The binder covers a largely hydrophobic patch on a peptidase from Candidatus Bathyarchaeota, where loops, strands and helices bring together phenylalanines, leucines and a tyrosine. The structures here are computed rather than measured, and each outcome is likewise a prediction of binding, based on how a model scores the interface.

Target sequence: MSDKLVVEVPSNILETIYAGAKELYPRESFLLLRGKKSKGRIKINDLLLAPFAAHGHGEVHFNPYMFTGDFSLVGTVHSHPSGNITPSHVDMNYFFGRVLMIVGPPFEGKDCIAAYDSNAETVSIEITAPVQCGDEEFY

Starting design, a 64-residue minibinder: PPPLPPTPEDRRWFLELGEAVMREAGVSEGEFRRLRREFAEALDEIDDINSAMAVFAQFYKRVN

Structure prediction before any mutation:
Amino acid sequence: MSDKLVVEVPSNILETIYAGAKELYPRESFLLLRGKKSKGRIKINDLLLAPFAAHGHGEVHFNPYMFTGDFSLVGTVHSHPSGNITPSHVDMNYFFGRVLMIVGPPFEGKDCIAAYDSNAETVSIEITAPVQCGDEEFY
Amino acid sequence: PPPLPPTPEDRRWFLELGEAVMREAGVSEGEFRRLRREFAEALDEIDDINSAMAVFAQFYKRVN
């Protein structure tokens, strides 16, 4: 196992990744990961929906400002409907940034996600508590 | 079934993503124009949207 990098995934972001993958199943889901790198850690903080991933399941919201500000891509996440969450040779052709994450059915818990570096070596995942939890109060 | 070909909106999305990548990397104005043109040409030659990600990944590596 590679222990050069640790990727931190806030639980609300993981839940969002899983929800999108479930909705698209058995079609493949695909998202870009935004975050920050420091001291061998990648801290995921946002998701960016690619246009082709939204075909047939929603509309891509083109916002001229979505690529401005503190922009930092750190990698990608996509689903393998088969449940085999190891990267294929083709998956590595998509690799950029620091980390490639793969999710598989049943898209829940900590065992349905894996992360890999540019050499397809496993990267440790740390699921963190959300700073801004997704539980909304509607009063 | 095979992935759909890129739409004009997909192409614009990838081009704007590529521009953001180049701005973050601080490339010179001349390199910005050249890399953008080459990236746009590569995007125009693909048959499907999955190839667009491979083209972007290669572009990202050239910039970074």

The binder's first helix lies against target Pro51, Phe52, Phe62, Phe67 and Phe71, while its third helix reaches Phe30, Leu73, Tyr94 and Phe96. Each mutant is made from the best design so far, the baseline, and compared with it.

## Mutant 1: R12D

Arg12, in the binder's first helix, rests against target Phe62. Replacing it with aspartate is predicted to be helpful, and R12D enters the baseline. Asp12 has no lasting target contact, so the benefit may be indirect: binder Pro1 and Leu4 now reach target Arg27.

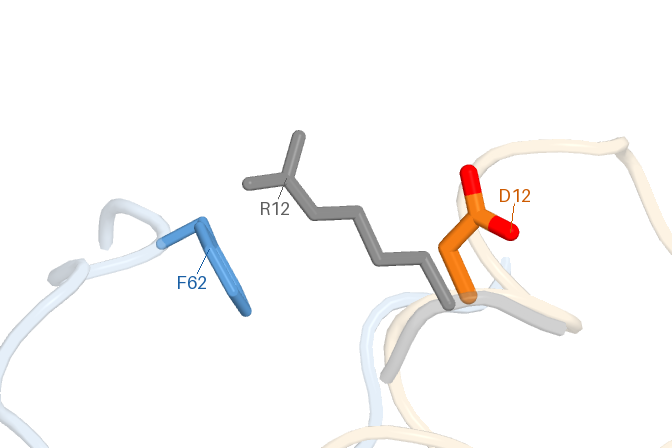
R12D beside target Phe62, with the old side chain gray, the new one orange and the target blue. Throughout, dashed lines are the polar contacts of just the one model drawn; the text goes by what most predictions agree on, which may be fewer bonds.

## Mutant 2: D10L and E24Y

Binder Asp10 touches target Pro51 and Phe52 and hydrogen-bonds to the Phe52 backbone. Further along the first helix, Glu24 meets target Phe71. Predicted affinity falls steeply, and the binder cannot be placed reliably. Leucine cannot make that hydrogen bond, though either edit could be responsible.

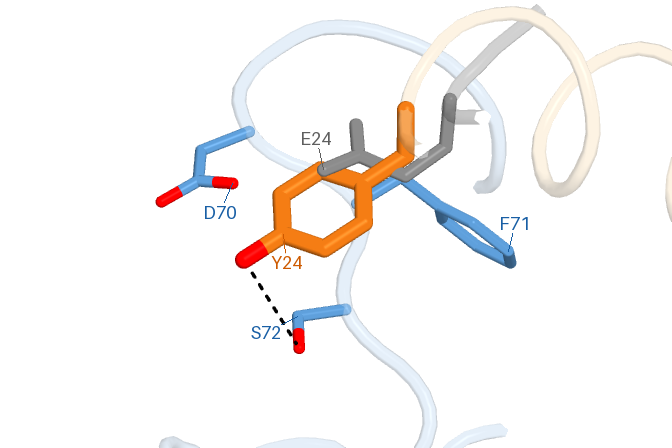
E24Y with target Asp70, Phe71 and Ser72.

## Mutant 3: F56W

Phe56, in the binder's third helix, nestles against target Leu73 and Phe96. Tryptophan scores far below the baseline. No dependable arrangement emerges, perhaps because the double ring is too large for this space.

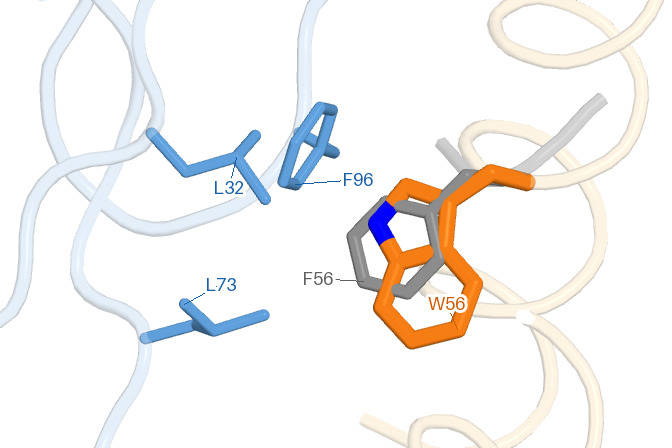
F56W among target Leu32, Leu73 and Phe96.

## Mutant 4: A54L

Binder Ala54, also in the third helix, just grazes target Asn93 and Tyr94. With leucine, computed binding goes down sharply and the binder's position becomes uncertain. A light contact need not mean spare room, and leucine may crowd the target helix.

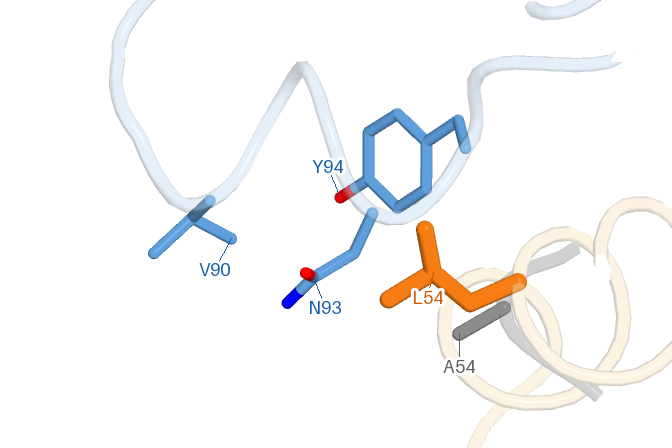
A54L laid onto the earlier pose, near target Val90, Asn93 and Tyr94.

## Mutant 5: E24S and N50K

Binder Glu24 touches target Phe71, while Asn50 in the third helix hydrogen-bonds to target Tyr94. The mutant is inferior by the score. Lys50 forms a salt bridge with target Glu28 and still touches Tyr94, but the hydrogen bond goes, and Ser24 lets go of the target. The new charge pair apparently cannot cover the losses.

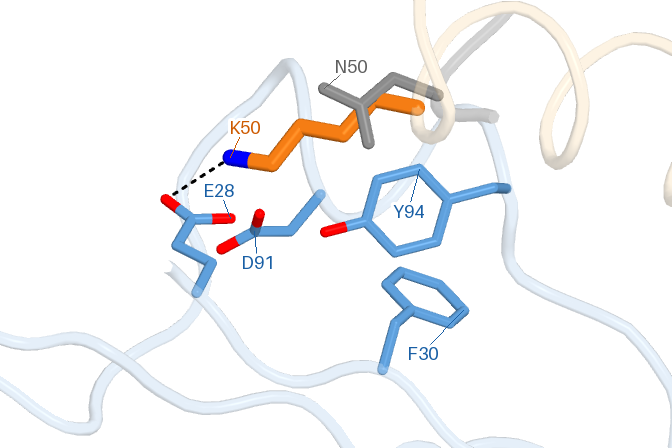
N50K with target Glu28, Phe30, Asp91 and Tyr94.

## Mutant 6: D10I and W13V

Binder Asp10 bonds to the target's Phe52 backbone, and Trp13, a helical turn away, spans target Leu32, Ala50, Pro51, Met66 and Phe67. The pair of edits is predicted to be very harmful, leaving no credible complex. Losing the hydrogen bond, the broad ring or both could explain it.

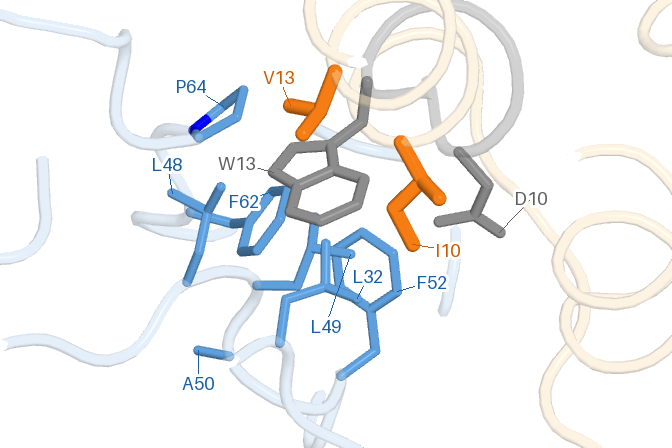
W13V and D10I, with target residues including Leu32, Ala50 and Phe52.

## Mutant 7: L17V

In the baseline, Leu17 of the binder's first helix presses on target Leu32, Phe67 and Phe71. Predicted affinity rises with valine, and the edit is kept. Val17 only brushes these residues and target Leu73, but binder Asn50, Phe56 and Tyr60 gain contacts with target Phe30, Leu32 and Gly97, respectively. A shorter side chain may let the third helix settle closer.

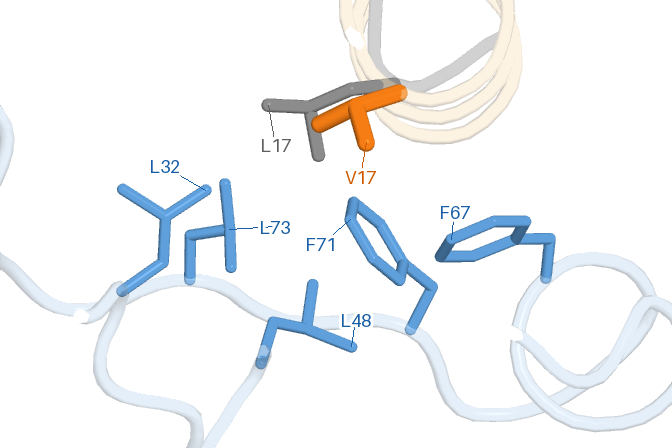
L17V among target Leu32, Leu48, Phe67, Phe71 and Leu73.

## Mutant 8: P6F and D12R

Pro6, in the binder's opening loop, touches target Phe52; Asp12, which reverts to arginine, has no steady partner. This mutant scores above the baseline, and both edits carry forward. Phe6 holds no target contact and Arg12 only skims target Phe62. Elsewhere, binder Trp13 gains a hydrogen bond to the target's Leu49 backbone, and binder Leu4 and Glu9 reach target Leu24 and Pro51. Removing proline may let the loop rearrange, but neither edit is isolated here.

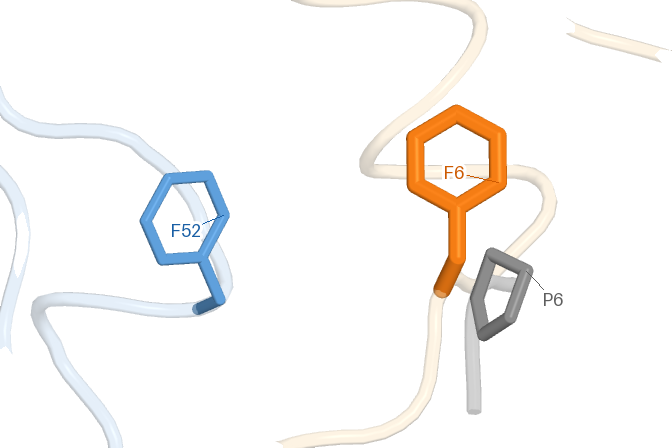
P6F beside target Phe52.

## Mutant 9: D10S and E24M

Binder Asp10 still bonds to the target's Phe52 backbone, and Glu24 still meets target Phe71. Computed binding drops a long way, with no trustworthy placement. Serine may be too short to stand in for aspartate, although the methionine could also contribute.

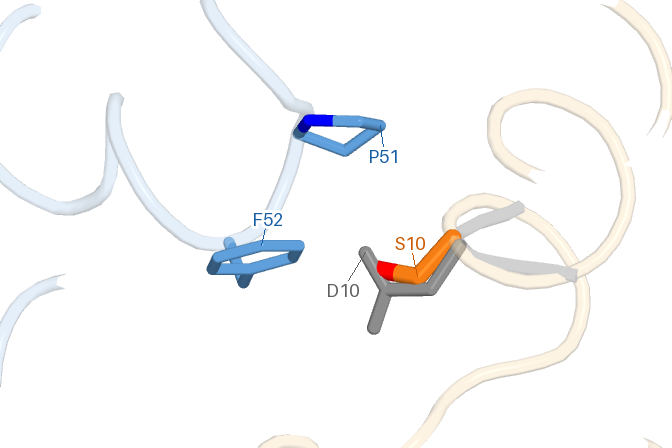
D10S laid onto the earlier pose, by target Pro51 and Phe52.

## Mutant 10: V17R and I49V

Binder Val17 now rests on target Leu48, and Ile49 of the third helix on target Phe52. The mutant is far inferior by the score, and its pose is unresolved. Burying arginine among hydrophobic residues is probably costly, and trimming Ile49 may add to the cost.

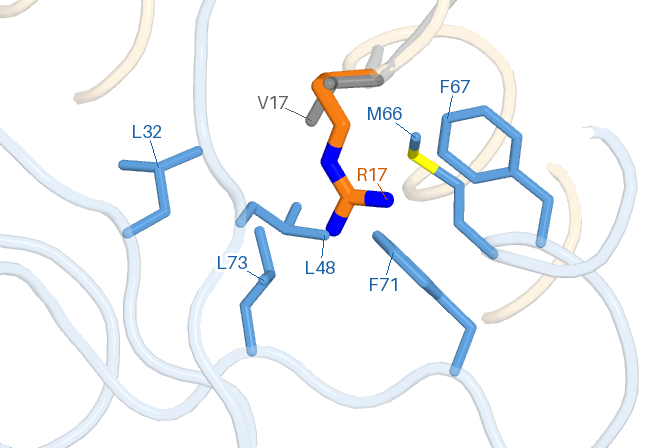
V17R laid onto the earlier pose, with target residues including Leu32, Leu48 and Phe71.

## Mutant 11: V17L and Y60W

Binder Val17 touches target Leu48. Tyr60, late in the third helix, lies against target Leu73, Phe96 and Gly97 and hydrogen-bonds to the Leu73 backbone. Predicted affinity falls heavily. Leu17 returns to target Leu32, Phe67 and Phe71, while Trp60 keeps only Phe96 and Gly97. Extra bulk at 17 and the missing tyrosine hydroxyl are both plausible causes.

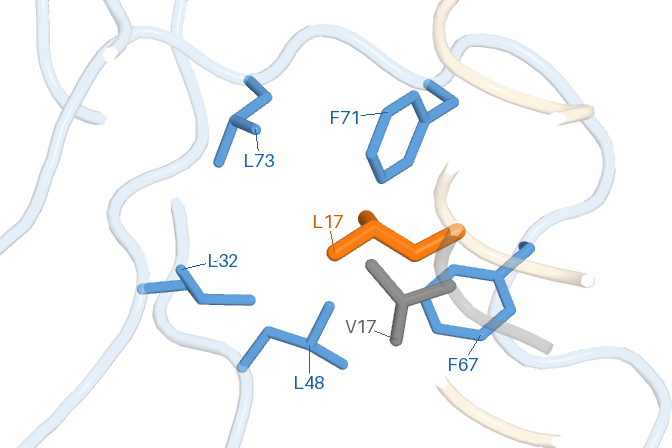
V17L with target Leu32, Leu48, Phe67, Phe71 and Leu73.

## Mutant 12: E9F and E24M

In the binder's first helix, Glu9 touches target Pro51 and Glu24 target Phe71. Together the edits are predicted to be strongly harmful. Met24 keeps its partner, but Phe9 turns to target Val60 and Phe62, and binder Asp10 loses its hold on target Phe52. The new ring may draw the helix away from that hydrogen bond.

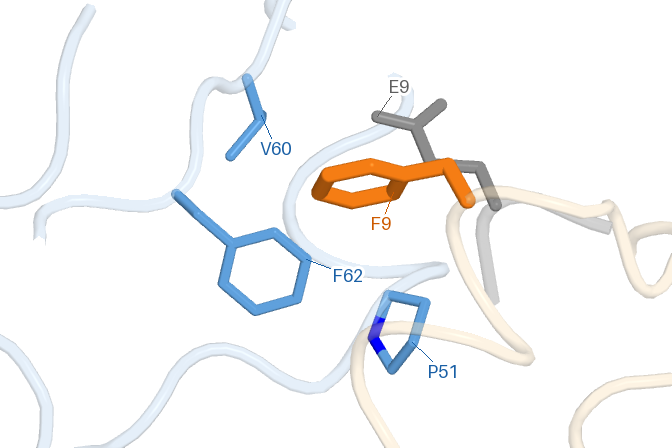
E9F near target Pro51, Val60 and Phe62.

## Mutant 13: E24S and Y60W

Binder Glu24 leans on target Phe71, and Tyr60 bonds to the target's Leu73 backbone. The mutant scores far below the baseline. Ser24 finds a hydrogen bond to the Phe71 backbone, but Trp60 again lacks the one to Leu73, and the binder's opening loop loses contacts. Tyrosine's hydroxyl may matter, though Y60W is not tested alone.

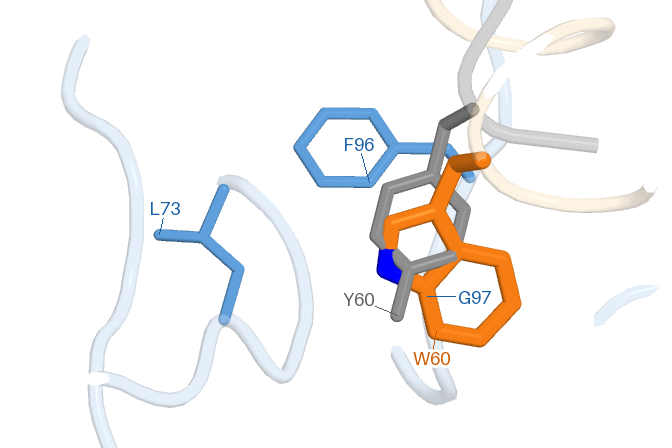
Y60W against target Leu73, Phe96 and Gly97.

## Mutant 14: F59L

Phe59, in the binder's third helix, makes no regular contact with the target. Computed binding goes down sharply with leucine. Leu59 has no target partner either, so direct contacts do not explain this. The opening loop loses contacts with target Leu24, Pro26 and Arg27, hinting that Phe59 may support the binder's own shape.

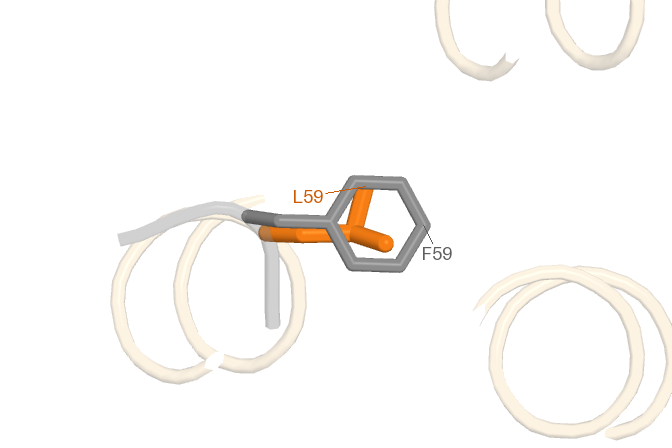
F59L, with the old binder laid onto the new pose and no target residue close enough to draw.

## Mutant 15: D10P

This edit changes binder Asp10, the hydrogen-bond partner of target Phe52, on its own. It is predicted to be severely harmful, and no convincing complex forms. Proline removes the bonding side chain and may also distort the helix. The result fits the poor showing of leucine, isoleucine and serine here in paired edits.

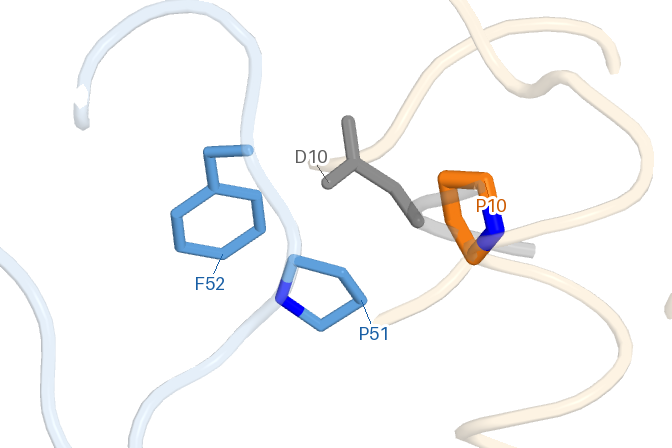
D10P beside target Pro51 and Phe52.

## Mutant 16: L4V and W13Y

Binder Leu4 touches target Leu24 and Arg27. Binder Trp13 covers target Leu32, Leu48 through Pro51, and Phe62, and bonds to the Leu49 backbone. Predicted affinity plunges, and the binder finds no clear position. Tyrosine probably cannot match tryptophan's breadth and bonding geometry, though the shorter Val4 may share the blame.

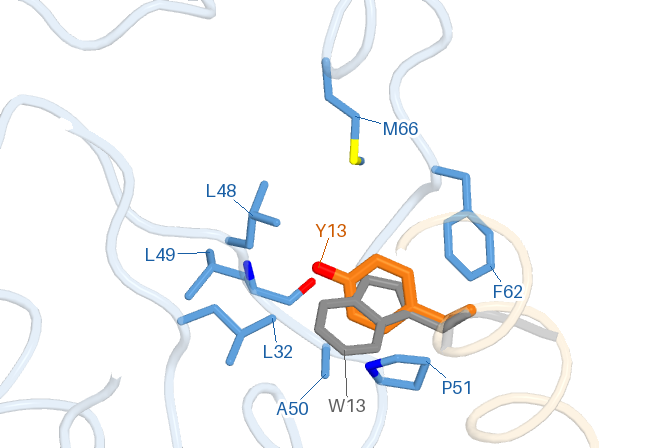
W13Y laid onto the earlier pose, with target residues including Leu32, Leu49 and Phe62.

## Mutant 17: N50A

Binder Asn50 hydrogen-bonds to target Glu28 and Tyr94 and sits against Phe30. Alanine is greatly inferior by the score. The binder adopts a different pose, with Ala50 grazing target Thr16 and Ala19, which suggests that asparagine's amide helps fix its position.

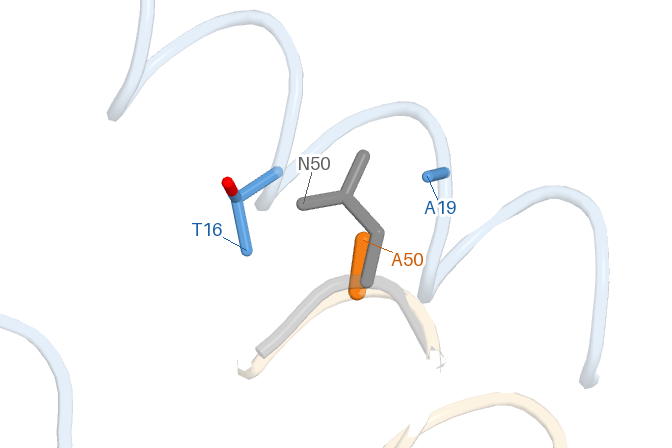
N50A near target Thr16 and Ala19, with the old binder laid onto the new pose.

## Mutant 18: R12F and F56Y

Binder Arg12 brushes target Phe62, and Phe56 fits among target Leu32, Leu73 and Phe96. Computed binding falls far, leaving the pose in doubt. A hydroxyl may be unwelcome in this apparently snug, nonpolar space, but R12F cannot be ruled out.

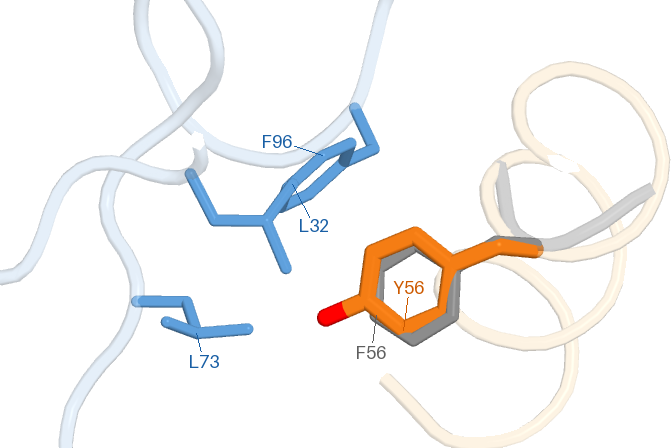
F56Y laid onto the earlier pose, among target Leu32, Leu73 and Phe96.

## Mutant 19: V17L

Binder Val17, next to target Leu48, reverts to leucine with no accompanying edit. The mutant scores much lower than the baseline. Leu17 regains target Leu32, Phe67 and Phe71, while binder Leu4, Glu9 and Asp10 lose packing against target Leu24, Pro51 and Phe52. Leucine seems to prop the helix out of place, which could be enough to account for mutant 11.

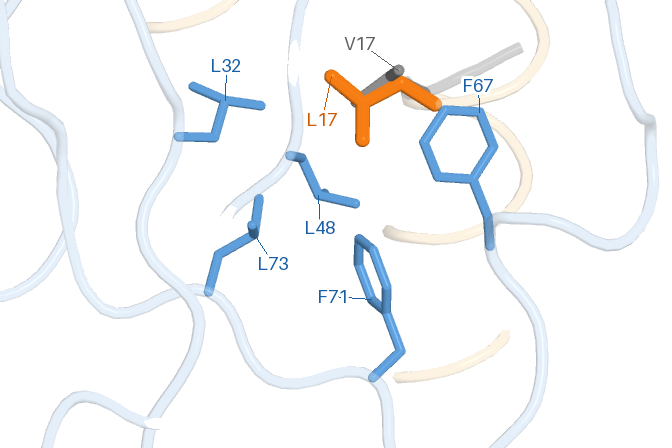
V17L amid target Leu32, Leu48, Phe67, Phe71 and Leu73.

## What the predictions favor

The best design is mutant 8, which scores far above the start and differs from it only by P6F and L17V.

Final sequence: PPPLPFTPEDRRWFLEVGEAVMREAGVSEGEFRRLRREFAEALDEIDDINSAMAVFAQFYKRVN

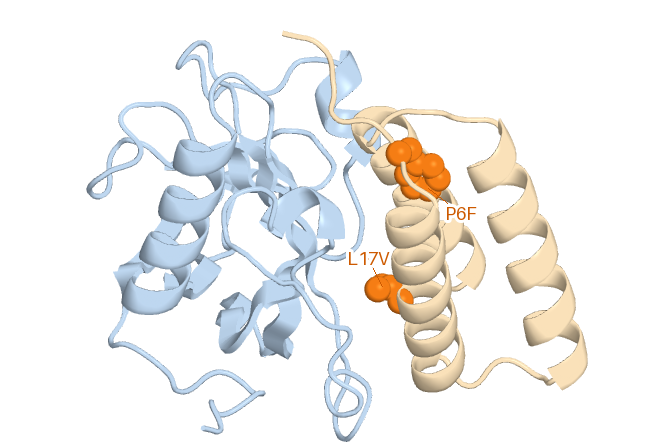
The final complex, with the target pale blue, the binder pale orange and side chains that differ from the start as orange spheres.

On the binder's first helix, the predictions favor aspartate at 10 to bond with the target's Phe52 backbone, and a compact hydrophobic valine at 17. Tryptophan at 13 appears to be a central anchor, though it is only changed in paired edits. On the third helix, they favor asparagine at 50 for target Glu28 and Tyr94, a small alanine at 54, and phenylalanine at 56 between target Leu32, Leu73 and Phe96. Less certainly, they favor tyrosine at 60 to bond with the target's Leu73 backbone.

The changes to avoid are extra bulk at binder positions 17, 54 and 56, probably a buried charge at 17, and trimming Phe59 merely because it lies off the interface. Hydrophobic as this surface is, the predictions prefer closely fitting side chains, with the hydrogen bonds intact, to larger and greasier ones.